# Changing a minibinder against a RidA family protein

The target was a RidA family protein from Paenibacillaceae.

Target sequence: MMRSVVLLISGMLPTGGDGQLVGKGDPTAQAEQVFQNIGAVLSAAGATFADVVKLNIYLTDIGLRSAIAPVREACFGQNKPASTLQEISRLAHPDALLEVEAIAYL

Starting binder: QKKKQIIIVVAPAPSKKAEKAQLKIAIKILKKALEDDDDDEETAHVGAVPNYDDDDDGKEIKELWEEISELIRKLKQ

This is the structural model for those sequences.
């Protein structure tokens, strides 16, 4: 019996463990928190960033891409998922600069 | 070749009570998927980013996630 397990990770905002936004006005800190949140989900499911096959990255300003890139590189290195990155008008939290959703195949 | 696909949806839960309920339901679904050798798709919903507070709720949520992780490991065998 061959089984595949797919993890659909809903968009993560840069919120900490208390549900409050982290890194207001600081796109690098927000990116770090978002990818930490994704990493926590992956770890809880017995997975790593290497299992991620798709990212969707939503920015409030496309100019933030340069602040996000080093954080992505630290997580993925050579194991880069298929990725969409785009600017959007607003996110659900008014101080959020990015949101990231992910798909992992385990 | 037949494959069984297990889909786990991780999304914020509105409360720790709801998160625990979702995790318990997900465990039942995953256990049934281990038992059932059909070519059907199974979907489990799990709540929130895992947050392991040291209180009783946080410890129970951590234990439920540990059980889910073990079930995922068995499903992949």

All structures and shifts in binding described here were computed, not measured.

## I8Y+L75Y

The binder mutant I8Y+L75Y ranked far lower than the starting design. Binder I8, in strand 1, had made backbone hydrogen bonds with target V6 and L8 while its side chain lay against target V5 and L7. Binder L75, in helix 2, had rested on target R3. The mutant could not be placed reliably. Tyrosine may have been too large for position 8, but neither change was tested alone.

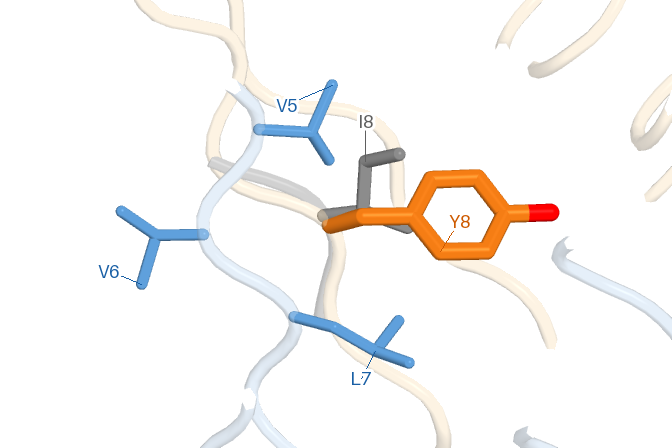
Binder change I8Y beside target V5, V6 and L7, with the old side chain gray, the new one orange and target residues blue. Each close-up shows one of several predicted models, with close polar atoms joined by dashes; the discussion ignores those that don't recur across predictions.

## A33D

A33D was predicted to weaken binding relative to the start. Binder A33, in helix 1, had only grazed target R3, whereas aspartate gave it a salt bridge and a backbone hydrogen bond. Elsewhere, binder I6, D37 and I72 lost their packing on target V5, M1 and L106, respectively. The new charge pair apparently did not make up for those losses.

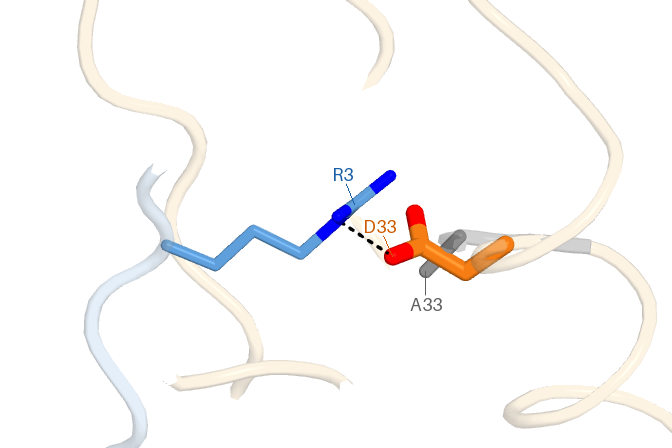
Binder change A33D beside target R3.

## I6A+I72V

I6A+I72V was expected to reduce affinity sharply. Binder I6 in strand 1 and I72 in helix 2 had both leaned on target V5, with I72 also reaching target A45 and L106. No dependable bound structure emerged. Shortening both side chains plausibly left a hollow where strand and helix met the target, though their separate costs were unknown.

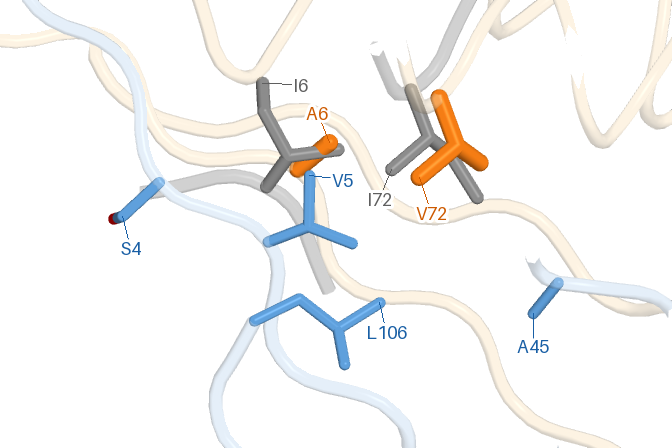
Binder changes I6A+I72V with target S4, V5, A45 and L106.

## L34Q

With L34Q, the binder ranked lower than the start. The backbone of this helix 1 residue had hydrogen-bonded to target R3, but glutamine kept only a marginal contact. R3 instead bonded to the backbone of binder D36 and sat against binder K4. Bringing those two positive side chains together may have contributed to the drop.

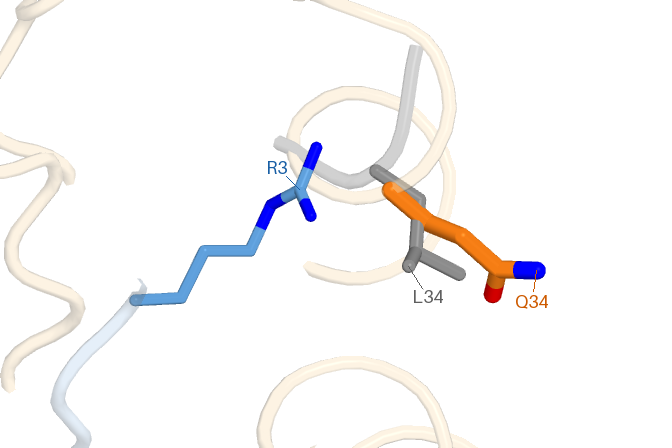
Binder change L34Q next to target R3.

## A33S

A33S left predicted binding about the same, so the starting design stayed in place. Binder S33 gained a backbone hydrogen bond to target R3, while binder I72 lost its contact with target L106. As with aspartate, an added polar contact here came with lost packing and no net benefit.

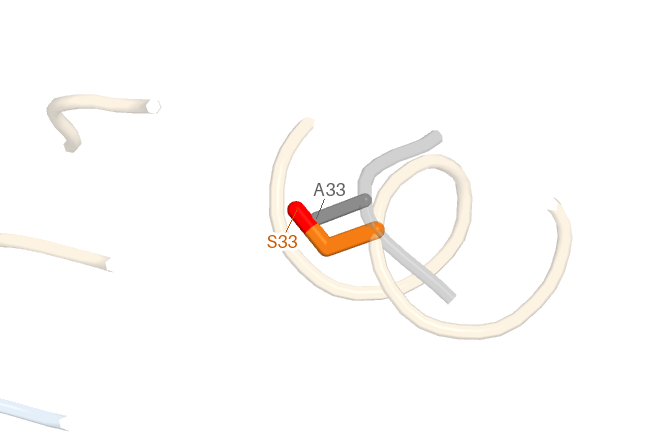
Binder change A33S, with no target residue near enough to be drawn.

## K2H+K76R

The pair K2H+K76R ranked lower than the start. Binder K2, early in strand 1, had hardly touched target M2. Binder K76, in helix 2, had lain against target L106 and hydrogen-bonded to its backbone. The mutant's position on the target was uncertain, so the contacts could not show which change was responsible.

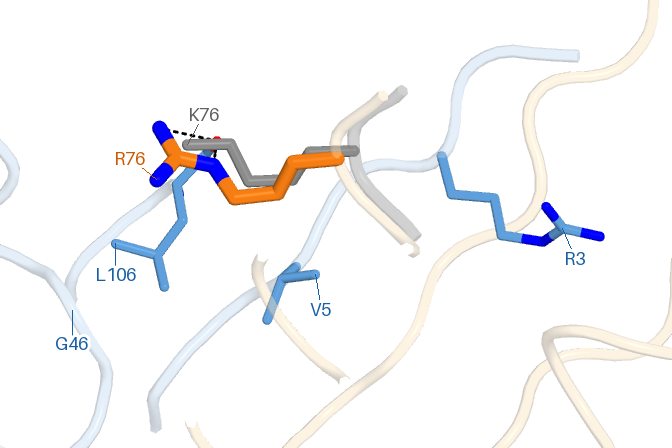
Binder change K76R with target R3, V5, G46 and L106.

## W65M

W65M was predicted to weaken binding greatly. In helix 2, binder W65 had covered A44 and A45 on a target helix, and with methionine no convincing complex formed in the model. Adjacent alanines offer a shallow nonpolar surface, which probably suited a broad, rigid ring better than a thin, flexible chain.

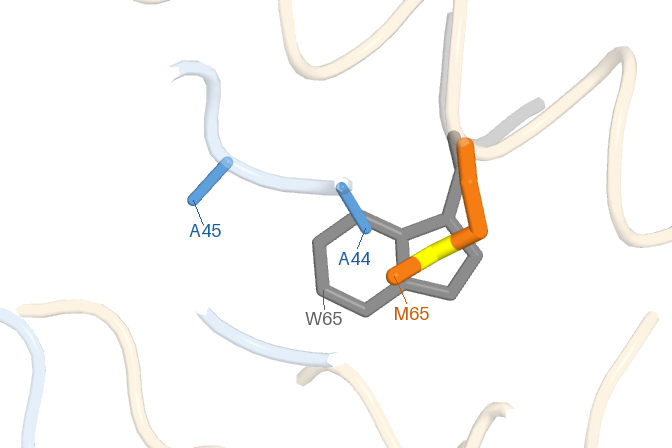
Binder change W65M beside target A44 and A45.

## K3H+S69A

K3H+S69A ranked higher than the start and became the best design so far. In strand 1, binder H3 lay against target M2 just as lysine had. In helix 2, binder S69 had only skimmed target A44, A45 and G46, whereas alanine settled onto A45.

Binder K2 also gained packing on target M1 and a backbone hydrogen bond with target M2, extending the strand pairing. Binder I6 picked up target R3, and binder D37 lost its packing on target M1. Alanine favors helices and has no hydroxyl to bury against a nonpolar patch, which could explain the gain, but neither change was isolated. Both were carried forward.

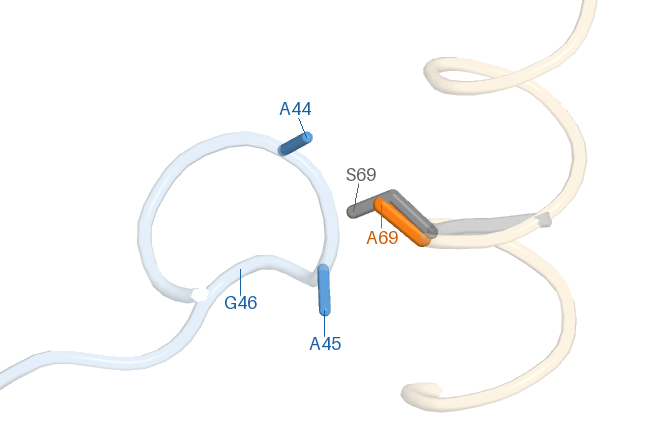
Binder change S69A with target A44, A45 and G46.

## K76R

K76R alone ranked about level with the best design so far and was not kept. Arginine preserved both interactions with target L106 and added a salt bridge to target D51. Other contacts were traded: binder H3 gained a hydrogen bond to target S4, for example, while binder P50 came off target A40 and V41. The neutral result cast suspicion on K2H in the earlier pair, although the background had since changed.

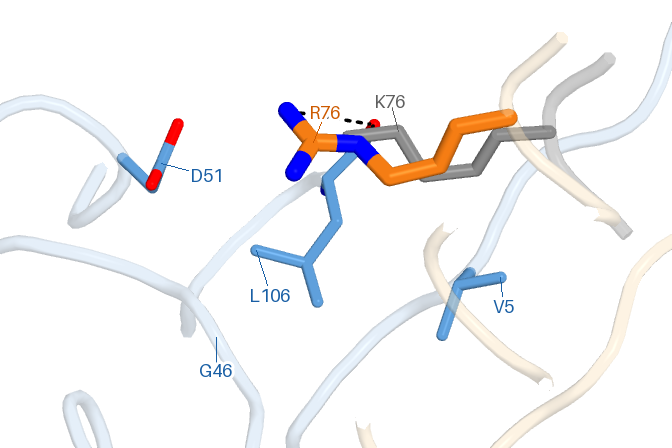
Binder change K76R with target V5, G46, D51 and L106.

## I72W

I72W was expected to reduce affinity severely. Binder I72 had fitted among target V5, A45 and L106, and the tryptophan mutant had no trustworthy placement. Since both side chains are hydrophobic, size and shape were the likely problem: the indole probably could not fit between helix 2 and the target.

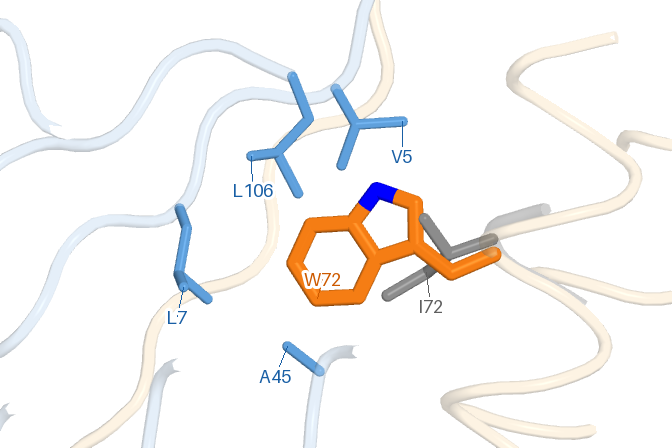
Binder change I72W among target V5, L7, A45 and L106.

## D37Y

The loop change D37Y ranked lower than the best design so far. Binder D37 had been only loosely in touch with target M1, and tyrosine packed against it. Binder N51 also gained a hydrogen bond to the backbone of target G17. These added contacts did not explain the decline, though losing a negative charge near target R3 might have mattered.

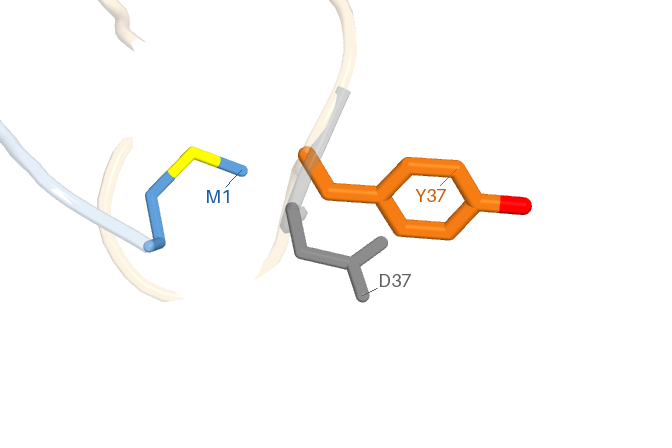
Binder change D37Y next to target M1.

## V10L+L75K

V10L+L75K was predicted to weaken binding by a wide margin. Binder V10, in strand 1, had made backbone hydrogen bonds with target L8 and S10 and nestled against target V41, while binder L75 had contacted target R3. The mutant yielded no reliable arrangement. Leucine may have crowded V41, or lysine may have repelled R3, but the pair could not separate these possibilities.

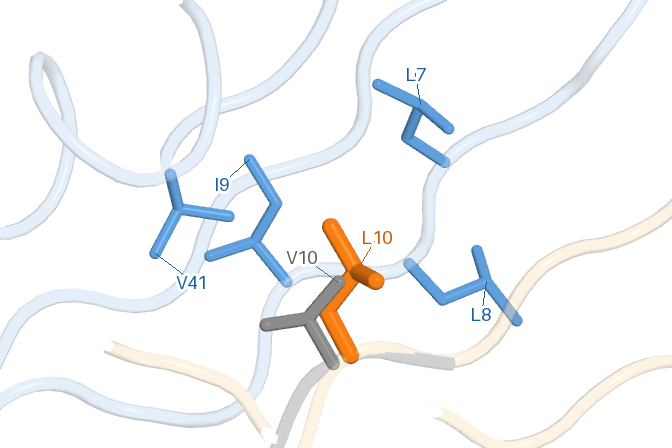
Binder change V10L with target L7, L8, I9 and V41.

## I6W+A33E

I6W+A33E ranked far lower than the best design so far. Binder I6 had sat in the middle of the paired strand, backbone-bonded to target S4 and V6 with its side chain on target R3, which binder A33 only brushed. How the mutant would sit was unresolved. A bulky tryptophan could have disrupted the pairing, but glutamate may have shared the blame, given the earlier result for A33D.

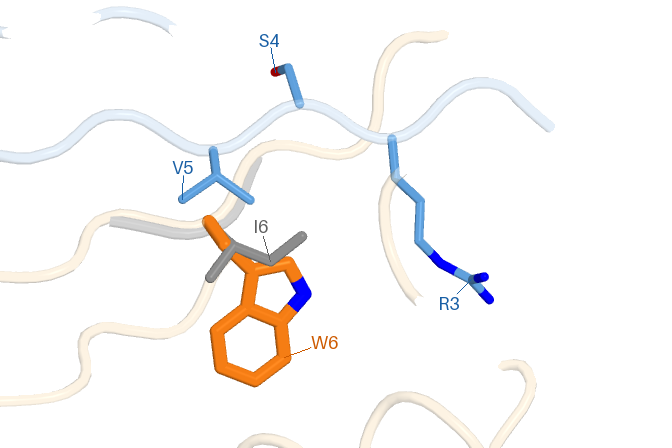
Binder change I6W beside target R3, S4 and V5.

## Y52H

Y52H made little difference to expected affinity and was not carried forward. Binder Y52, in a loop, had made only glancing contact with target A44, and histidine had no lasting target partner. Binder P50 also lost its packing on target A40. The tyrosine itself seemed to contribute little directly to the interface.

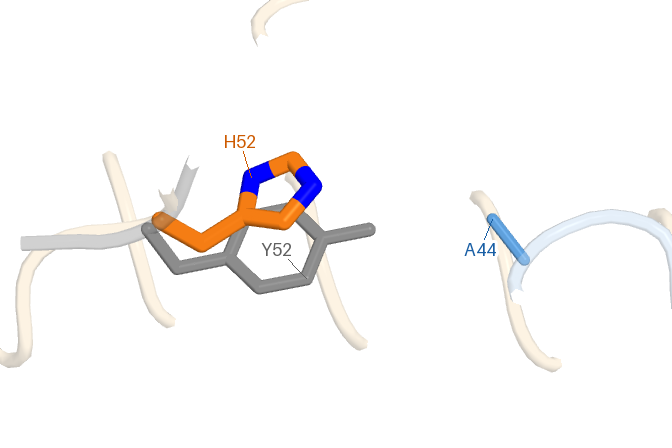
Binder change Y52H near target A44.

## L75F

L75F was predicted to strengthen binding greatly and became the best design so far. Binder L75 had packed only on target R3, whereas phenylalanine reached both R3 and V5. Binder Q5 gained a hydrogen bond to target S4, binder V10 met target I9, and binder D37 formed a salt bridge with target R3. In exchange, binder I6, V9 and P50 lost packing on target R3, L8 and A44, respectively.

The flat ring probably lay along the arginine while filling nonpolar space that leucine had left open. Room for a ring here also made I8Y the more suspect change in the first mutant, though the hydroxyl of Y75 could have carried its own cost.

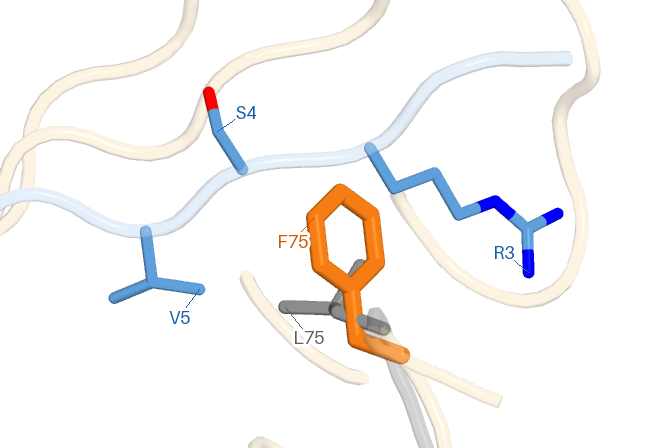
Binder change L75F with target R3, S4 and V5.

## Y52D+D53G

Y52D+D53G ranked far lower than the design carrying L75F. Binder Y52 had just reached target A44, and D53 had no persistent target contact, nor did either replacement. Packing shifted nearby: binder V49 moved from target N37 to V41, binder P50 lost target A40, and binder V10 lost target I9, while binder V9 and K76 gained target L8 and V5. The effect was probably indirect, with the missing ring, the relocated charge or the flexible glycine unsettling the loop.

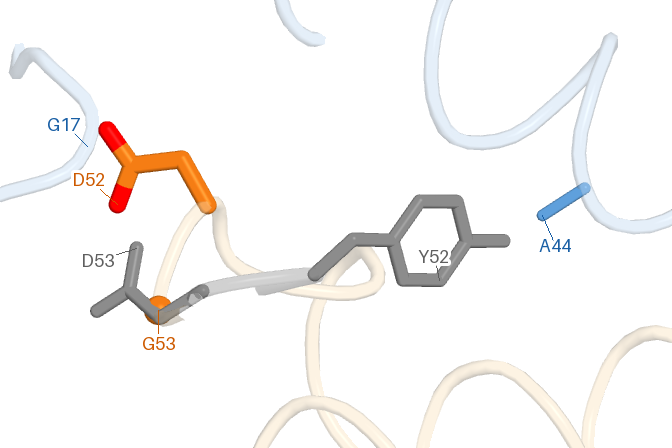
Binder changes Y52D+D53G with target G17 and A44.

## The final design

The best design overall was K3H+S69A+L75F, which ranked far higher than the start and had a confidently predicted interface.

Final sequence: QKHKQIIIVVAPAPSKKAEKAQLKIAIKILKKALEDDDDDEETAHVGAVPNYDDDDDGKEIKELWEEIAELIRKFKQ

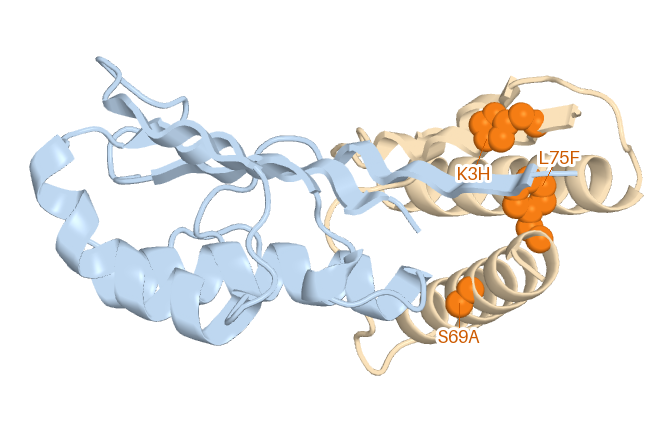
The whole final complex, with the target pale blue, the binder pale orange and the side chains changed by K3H+S69A+L75F as orange spheres.

## What this target wants from a binder

The predictions favored a binder strand paired backbone to backbone with target M2 through S10, using binder positions 2, 4, 6, 8 and 10. The β-branched I6, I8 and V10 looked worth preserving, although each was only replaced alongside another change.

On helix 2, they favored nonpolar side chains sized to each site: a broad W65 over target A44 and A45, a medium I72 between target V5 and A45, and an aromatic F75 against target R3 and V5. A small A69 fitted against target A45, though its benefit was not separated from that of H3. At position 76, lysine and arginine both bonded to the backbone of target L106. In the binder loops, the best model used D37 to pair with target R3, and V49 and P50 to cover the target helix.

The predictions argued against tryptophan at binder position 72, methionine at 65, glutamine at 34, tyrosine at 37 and the loop change Y52D+D53G. They also gave no reward for new polar contacts at 33 or 76 that came with lost packing elsewhere.